# Shaping a minibinder for a Helicobacter RNA pseudouridylate synthase

A helical tyrosine is the landmark of this site on the target, an RNA pseudouridylate synthase from Helicobacter. The site also takes in a largely nonpolar strand and a more polar loop. All structures and binding outcomes described here are computed, and none has been measured.

Target sequence: MPFIEEVFTPKAPTKAAKFVAEVLACSLKQAQSHIDRGRLCTMQGQKLHKAQILDQPVRLLFFKPALKPKITPIFNTPFFALYYKPKNLYSHPKNHHTDSLYESIYAHNPQARLIHRLDYETSGLVLVSQSKAHENALRELFSLRRIQKTYLASVQGDLRLYASGAFSVILPILEPSSIRGDLGVRSKIDTRGKFSATTIEILGYNPRTNQTHLKITPLTGRTHQIRLHLSALGFPIVGEPLYTEDTQARAYLDAKKADFLGEWATWQTQLALEAVGLDFKLLGLFFALRLPR

Starting binder sequence: MKTFKEHLDIAEEIVEAAKEAPPTPGDVMIMLQGLDPENPNAQLLAAIITLFLTAKNDPEKREEAIKEAEELVEIGRKLL

Structure prediction before any mutation:
């Protein structure tokens, strides 16, 4: 049952498009689309126009996924839980239009709070606060860099030609904004960027696929940091759809935006990047959490 | 293991060669080898690398990157 109808009351006279954008946490253009499709009406069922001033209760039909399959945490304590995020799933809902890991968790544990995130394309371990009371302590592990994160990745090419053992990529990252985005969503290597460091250890090389297998320890957590750092060196992660040639990245983003009903599944990639370990101290105890197996 | 002086020597060589052709991926990787992310001097070397990565294959941007990189090398020499 993907669509529901709810009653909302403006706190003050408000233009219909602005009100719907606020209620659904979406763009003004998306709100206008909802209204143009006849999803906003009076309590008496008369359809409202996007430019109308609303000062009475209204009925709004919108997508709200009410039922989610239960997901089971890998590891559970009174303070936090550990979940596995599959590839090609948002950590948080994007503008309330899409499925996310958080929505699946929240459906069965409404006290849960995400305290960090993985990229849409990235799979692996996600740490979740079990309550509002512990949320800040857990967030501080990430913001104060008191947590070691471990990833496994495969890159295209033979990185052994340029490095042995472990080394650090220290390149500043300028994160995107809605005003200045590179394709709207890409981060970039830029002298105006924030300090960013990723430690890379070569685990091995497969000559049949021409792929190098890596253990990765990011010291900072900038948007798409690992993906951008590796692509900037000329060794993109296998399956990287975004930090690639501009025409291909644009096509990927256009397909992702245009169709989530079936054709998107054929455009999705299998990014060879997985969060496999989290090491931290909490309340005097050491935790070394690993992806099972 | 490279010292800061050795890193600056390498960076200066790459900056000079950049006058004739863009730095190669190998040049970038050599500059990154042995950098300690907790050492503030590593950020100066990272800035030099970043200037060339943002210039890519644009000759005008490469000329500006060379000028700025030469200034950073000079600053680095004063820290020795």
């Amino acid at each position: 049952m993907p669509f529901i109808e709810e009653v909302f009351t403006p706190k003050a006279p408000t233009k219909a498009a602005k009100f719907v954008a606020e209620v659904l946490a979406c763009s003004l253009k998306q709100a206008q689309s909802h209204i143009d499709r006849g999803r906003l009406c009076t309590m008496q069922g008369q359809k409202l126009h996007k430019a109308q001033i609303l000062d009475q209760p209204v009925r709004l039909l919108f997508f709200k996924p009410a039922l989610k399959p239960k997901i089971t945490p890998i590891f559970n304590t009174p303070f936090f839980a550990l979940y596995y995020k599959p590839k090609n799933l948002y950590s948080h809902p994007k503008n309330h239009h899409t499925d996310s890991l958080y929505e699946s968790i929240y459906a069965h544990n409404p006290q849960a709070r995400l305290i960090h995130r993985l990229d849409y394309e990235t799979s692996g371990l996600v740490l979740v606060s079990q309550s509002k009371a512990h949320e800040n302590a857990l967030r501080e592990l990430f913001s104060l860099r008191r947590i070691q994160k471990t990833y496994l990745a495969s890159v295209q090419g033979d990185l052994r030609l340029y490095a042995s053992g472990a080394f650090s990529v220290i390149l500043p990252i300028l994160e995107p904004s809605s005003i200045r985005g590179d394709l709207g969503v890409r981060s970039k290597i830029d002298t105006r960027g924030k300090f960013s460091a990723t430690t890379i250890e070569i685990l091995g090389y497969n000559p049949r696929t021409n792929q190098t297998h890596l253990k990765i320890t990011p010291l900072t957590g900038r948007t798409h940091q690992i993906r951008l750092h590796l692509s900037a060196l000329g060794f993109p992660i296998v399956g990287e759809p975004l930090y690639t040639e501009d025409t291909q990245a644009r096509a990927y983003l256009d397909a992702k935006k245009a169709d989530f009903l079936g054709e998107w599944a054929t455009w999705q990639t299998q990014l060879a990047l997985e969060a496999v370990g989290l090491d931290f101290k909490l309340l005097g105890l050491f935790f070394a959490l690993r992806l099972p197996r | 293991m490279k010292t800061f002086k050795e890193h600056l020597d390498i960076a200066e060589e790459i900056v000079e060669a950049a006058k004739e052709a863009p730095p190669t991926p190998g040049d970038v990787m050599i500059m990154l080898q042995g950098l300690d992310p907790e050492n503030p001097n590593a950020q100066l070397l990272a800035a030099i690398i970043t200037l060339f990565l943002t210039a890519k294959n644009d000759p005008e941007k490469r000329e500006e990157a060379i000028k700025e990189a030469e200034e950073l090398v000079e600053i680095g020499r004063k820290l020795l």

The binder has 80 residues, so every higher residue number belongs to the target. Initially, Met29 on the binder's second helix lies against that tyrosine, Tyr162, and against Phe167 and Leu233. The following binder loop covers the target strand around Ile170, and the third helix reaches the target loop around Thr191. Each trial mutates the best design so far and is judged against it.

## Trial 1. Pro37Ile + Ala42Leu + Ala47Arg

Under Pro37Ile + Ala42Leu + Ala47Arg, predicted affinity for the target falls sharply. Ile37 keeps the proline's contacts with Ser168 and Ile170 but loses Leu219. On the third helix, Leu42 reaches Ile170, Arg47 only grazes Thr191, and Leu51 loses contact with that threonine. Removing the rigid proline may loosen the binder loop, although no mutation is tested alone. The starting design stays.

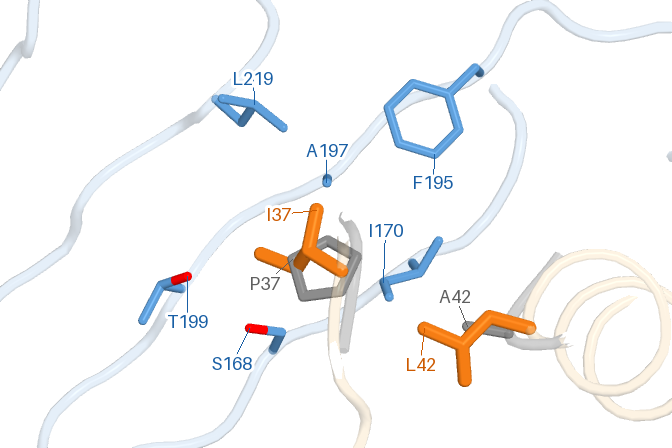
Pro37Ile and Ala42Leu near target Ser168, Ile170 and Leu219, with old side chains gray, new ones orange and target residues blue. Here and below, any dashes link polar atoms that lie close in one sampled model; the discussion ignores those that don't recur across predictions.

## Trial 2. Pro25Leu

Against the target, the Pro25Leu form is predicted to perform better than the starting design. Proline, on the second helix, hardly reaches Leu233, whereas leucine rests against Tyr162, Leu233 and Phe235. Binder Leu32 also gains Leu233, while Gln33 loses Ala163. The longer side chain probably helps by burying more of this hydrophobic patch, and it is carried forward.

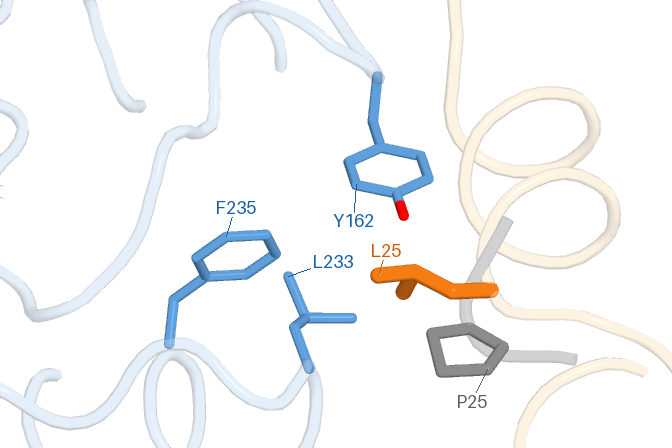
Pro25Leu beside target Tyr162, Leu233 and Phe235.

## Trial 3. Ala46Trp + Thr50Lys

With Ala46Trp + Thr50Lys, modelled binding deteriorates severely. Beforehand, these third-helix residues sit close to the target, Ala46 on Ile170 and Thr50 against Pro172, Ile189, Asp190 and Thr191. The variant cannot be placed reliably, so its contacts are unknown. There is plausibly too little room for a bulky ring, a long charged chain, or both, and neither is kept.

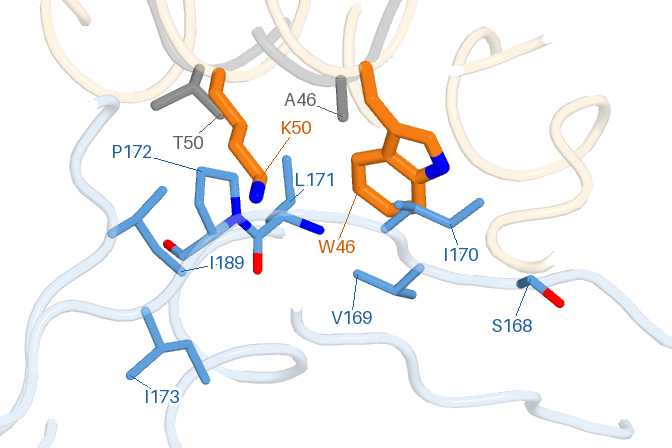
Ala46Trp and Thr50Lys laid onto the earlier design's pose, near target Ile170, Pro172 and Ile189.

## Trial 4. Leu25Ile

Under Leu25Ile, computed affinity holds roughly steady. Isoleucine branches closer to the backbone and retains Tyr162 while giving up Leu233 and Phe235. The earlier gain may therefore owe more to reaching Tyr162, or to removing proline from the helix, than to covering the whole patch. Leu25 remains.

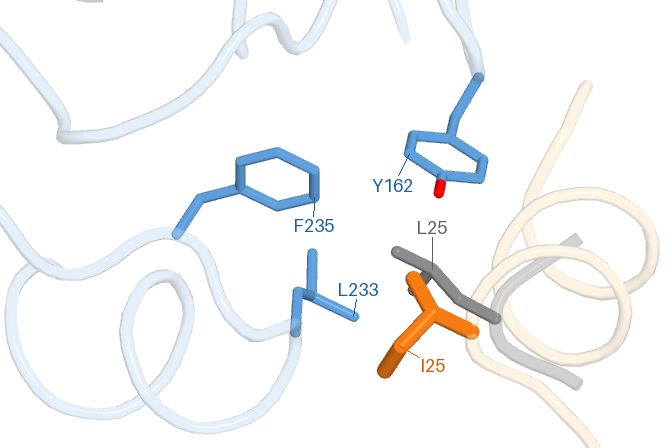
Leu25Ile beside target Tyr162, Leu233 and Phe235.

## Trial 5. Asp36Glu + Glu38Leu + Ala47Leu

The Asp36Glu + Glu38Leu + Ala47Leu form is predicted to perform far worse than the best design so far. In the binder loop, position 36 still only brushes Ile170, while Leu38 settles against Leu219. On the third helix, Leu47 makes fuller contact with Thr191 than alanine does. These added contacts do not explain the loss, and the mutations are discarded.

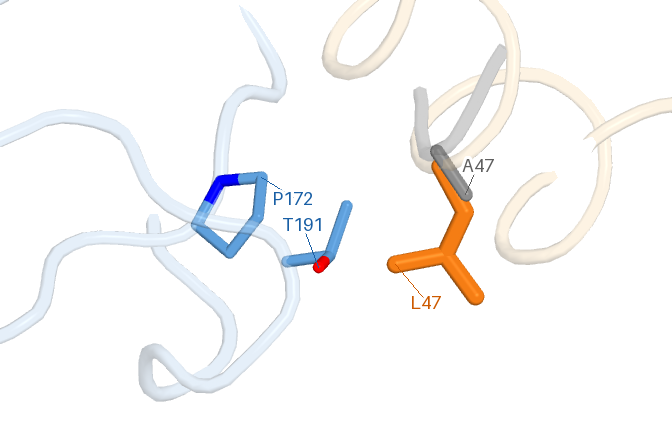
Ala47Leu near target Pro172 and Thr191.

## Trial 6. Leu32Phe + Gln43Arg + Ala47Asn

With Leu32Phe + Gln43Arg + Ala47Asn, modelled binding improves. Position 32 on the second helix exchanges Leu233 for Val169, Ile170 and Leu171. Where Gln43 leans on Phe195, arginine forms hydrogen bonds to the backbone of Thr191 and Gly193, and Asn47 closes onto Thr191. Arginine's long reach and donor groups suit a loop's exposed carbonyls, but the credit cannot be divided here. All three mutations are carried forward.

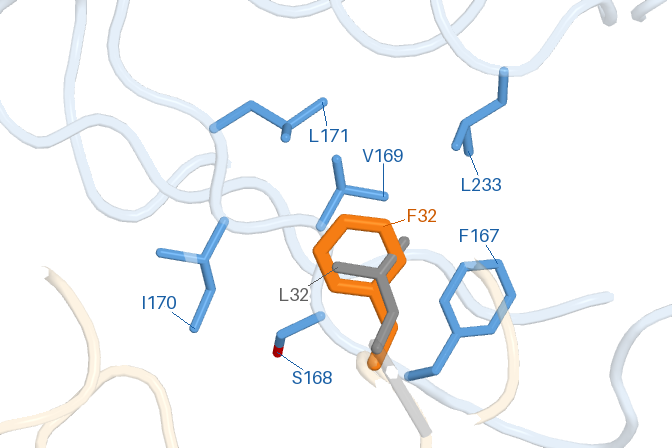
Leu32Phe among target Val169, Ile170, Leu171 and Leu233.

## Trial 7. Met29Leu + Leu44Thr

Under Met29Leu + Leu44Thr, predicted affinity drops steeply. Leu29 keeps Tyr162 and Leu233 but loses Phe167, which the longer, unbranched methionine reaches. Position 44 has no lasting target contact in either form, although threonine could destabilize the third helix. Either mutation might be responsible, and both are dropped.

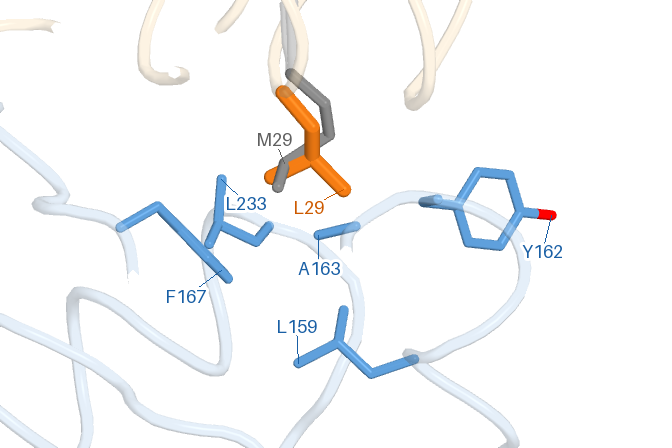
Met29Leu among target Tyr162, Phe167 and Leu233.

## Trial 8. Met29Gln + Pro37Arg

The Met29Gln + Pro37Arg form is expected to bind far less well than the best design so far. It puts an amide where methionine meets Tyr162, Phe167 and Leu233, and a charge where proline meets Ser168 and Ile170. No trustworthy arrangement of the complex emerges, so a mismatch with these mostly nonpolar surfaces is only an inference. Neither mutation is retained.

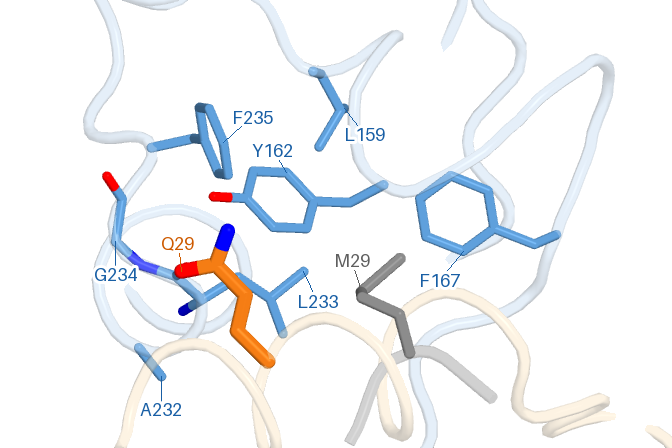
Met29Gln laid onto the earlier design's pose, among target Tyr162, Phe167 and Leu233.

## Trial 9. Gln33Ser + Ile49Val

With Gln33Ser + Ile49Val, computed binding is essentially unchanged. In the binder loop, serine gives up glutamine's marginal contact with Tyr162 and Ala163. On the third helix, valine still meets Leu171 despite being a carbon smaller. Little appears to be lost at either position, but the best design so far stands.

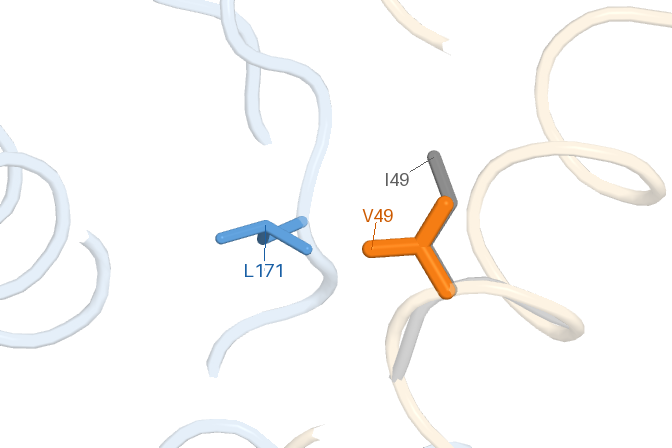
Ile49Val beside target Leu171.

## Trial 10. Leu25Phe + Gln33Lys + Thr50Ile

Under Leu25Phe + Gln33Lys + Thr50Ile, predicted affinity goes down. Phe25 covers Tyr162, Leu233 and Phe235, Lys33 finds no stable partner, and Ile50 keeps the threonine's neighbours. Elsewhere Arg43 gains Pro172, but Glu38 loses Leu219 and Leu51 loses Thr191. A larger, wholly nonpolar residue may sit less well beside Asp190 and Thr191, though its effect is not isolated. The variant is set aside.

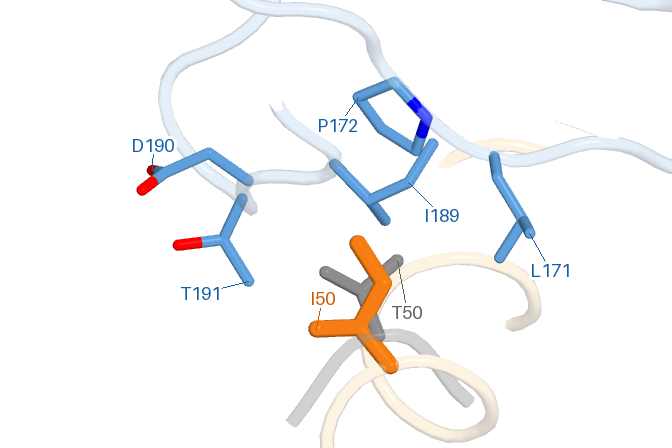
Thr50Ile against target Pro172, Ile189, Asp190 and Thr191.

## Trial 11. Gln33Met + Glu38Gln

The Gln33Met + Glu38Gln form is predicted to outperform the best design so far. Where Gln33 only skims the target, methionine lies against Ala163 and Phe167, extending the nonpolar contact around Met29. Position 38 lets go of Leu219, Ala42 gains Phe195, and Thr50 loses Pro172. The methionine is a plausible source of the gain, but removing the charge at position 38 may also matter. Both mutations are carried forward.

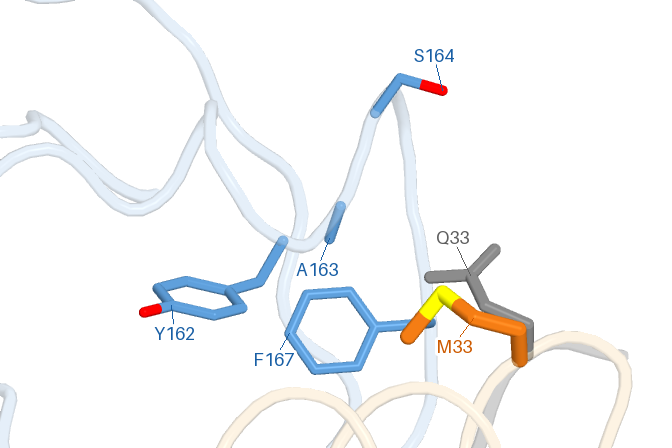
Gln33Met near target Tyr162, Ala163 and Phe167.

## Trial 12. Met29Phe + Met33Tyr + Arg43Phe

With Met29Phe + Met33Tyr + Arg43Phe, modelled binding weakens. Phe29 adds Leu159 and Phe235 to the methionine's partners, and Tyr33 keeps Ala163 and Phe167 while hydrogen bonding to Ser164. Phe43 touches Pro172 and Phe195 but cannot reproduce arginine's bonds to the target backbone. That loss, or strain from fitting the rings, may outweigh the new contacts. None of the mutations is kept.

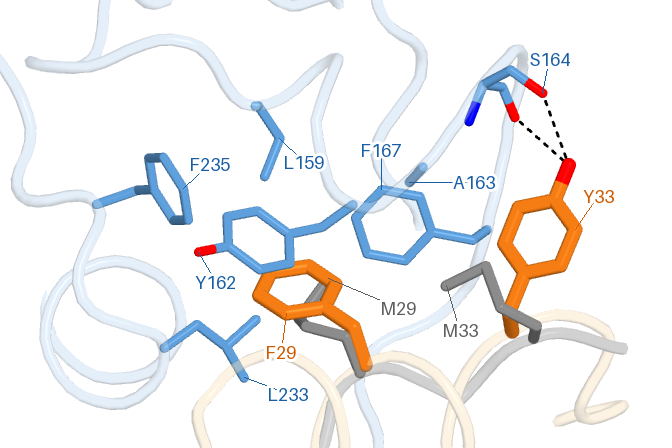
Met29Phe and Met33Tyr near target Leu159, Tyr162, Ser164, Phe167 and Phe235.

## Trial 13. Met29Ser

Under Met29Ser, computed affinity falls by a wide margin. The short, polar serine retains Tyr162 but reaches neither Phe167 nor Leu233. Farther away, Thr50 regains Pro172 and Ala42 loses Phe195. This lone mutation ties the loss to position 29, probably because hydrophobic target surface is left uncovered. Met29 stays.

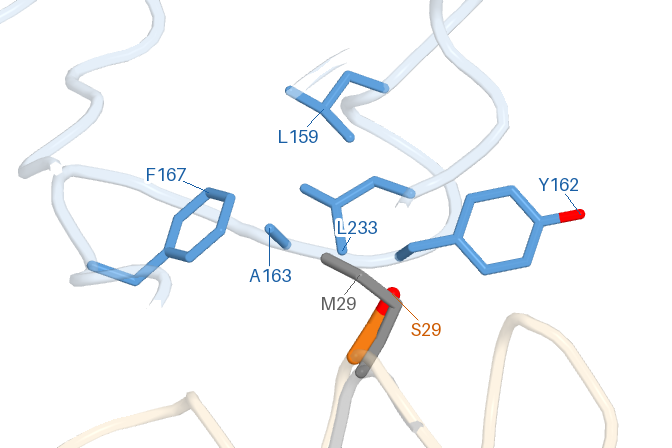
Met29Ser among target Tyr162, Phe167 and Leu233.

## Trial 14. Phe32Leu + Ala46Gly

The Phe32Leu + Ala46Gly form is predicted to perform on a par with the best design so far. Phe32 by now touches Leu233 as well as Val169, Ile170 and Leu171, and leucine keeps only Val169 and Leu233. Glycine loosens the contact of position 46 with Ile170. This tolerance suggests that the ring is dispensable, and that the gain in trial 6 may owe more to Arg43 or Asn47. Phe32 and Ala46 remain.

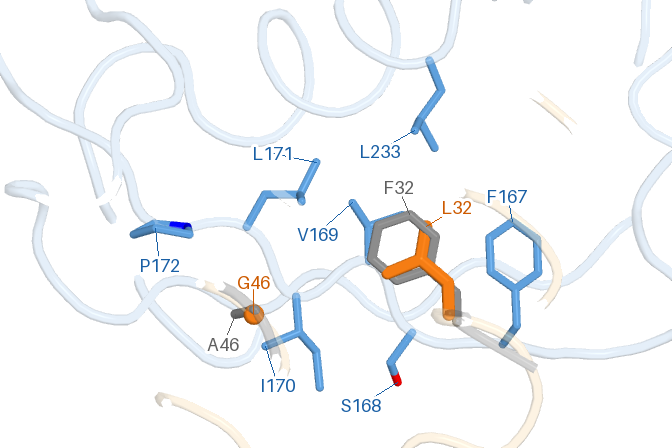
Phe32Leu and Ala46Gly near target Val169, Ile170, Leu171 and Leu233.

## Trial 15. Asn47Thr

With Asn47Thr, modelled binding deteriorates. Threonine scarcely reaches Thr191, on which asparagine rests. Although Thr50 regains Pro172, Leu25 loses Leu233, Pro37 loses Leu219 and Ala42 loses Phe195. Such scattered changes suggest that a side chain branched next to the helix backbone alters how the binder sits. Asn47 is retained.

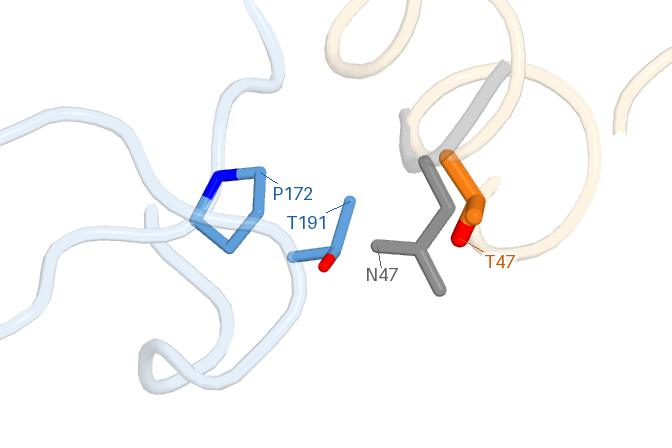
Asn47Thr near target Pro172 and Thr191.

## Trial 16. Gly26Ala + Arg77Tyr

Under Gly26Ala + Arg77Tyr, predicted affinity declines. The added methyl group on the second helix meets Tyr162, which glycine only brushes, while position 77 on the fourth helix has no persistent target contact in either form. Again Thr50 gains Pro172 and Ala42 loses Phe195. Crowding at Tyr162 is possible, but the contacts do not settle the cause. Both mutations are discarded.

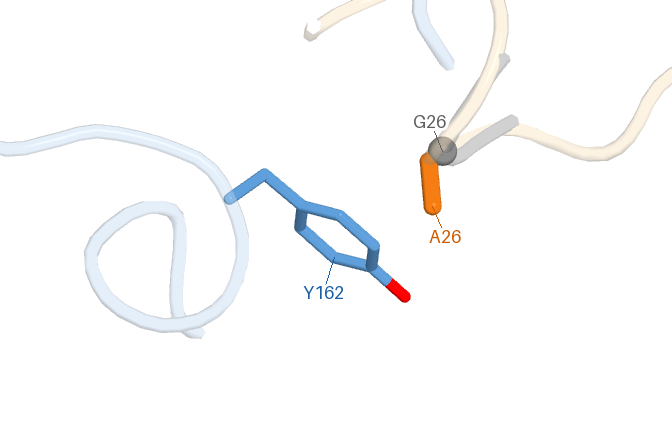
Gly26Ala beside target Tyr162.

## Trial 17. Met29Gln + Arg43Tyr

The Met29Gln + Arg43Tyr form is expected to perform far worse than the best design so far. Gln29 keeps Tyr162 and hydrogen bonds to the Leu233 backbone, but loses methionine's nonpolar contact with Phe167 and Leu233. Tyr43 keeps Phe195 without arginine's backbone bonds. Met33 gains Tyr162, while Leu25 leaves Tyr162, Leu233 and Phe235 for Gly234. The new hydrogen bond seems poor compensation for disturbing both regions, and neither mutation is kept.

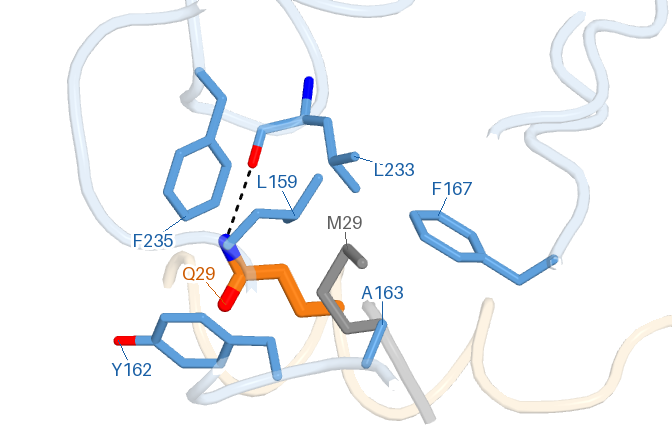
Met29Gln among target Tyr162, Phe167, Leu233 and Phe235.

## The final design and what the target favors

The best design overall comes from trial 11 and is predicted to bind far better than the start. It carries Pro25Leu + Leu32Phe + Gln33Met + Glu38Gln + Gln43Arg + Ala47Asn.

Final binder sequence: MKTFKEHLDIAEEIVEAAKEAPPTLGDVMIMFMGLDPQNPNARLLANIITLFLTAKNDPEKREEAIKEAEELVEIGRKLL

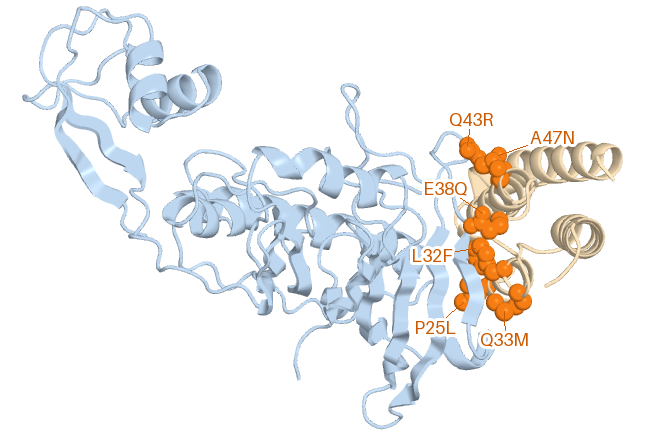
The whole final complex, with the target pale blue, the binder pale orange and side chains that differ from the start as orange spheres.

The predictions favor nonpolar side chains over target Tyr162, Phe167 and Leu233. Binder Met29 is central: every variant replacing it fares worse, though only serine is tested alone. Position 25 suits leucine or isoleucine, position 32 accepts phenylalanine or leucine, and methionine at 33 appears to extend the patch usefully.

Along the target strand around Ile170, the predictions favor keeping binder Pro37 and a small residue at 46, with isoleucine or valine at 49 against Leu171. At the target loop around Thr191, they favor polar residues that fit closely: Arg43 to bond with the backbone, asparagine over threonine at 47, and the original Thr50.

The changes to avoid, several of them inferred from combined mutations, are small or polar residues at 29, aromatic replacements for Arg43, and added bulk at 46 and 50. Extra contact alone is a poor guide, since several variants touch more of the target and are still predicted to bind less well.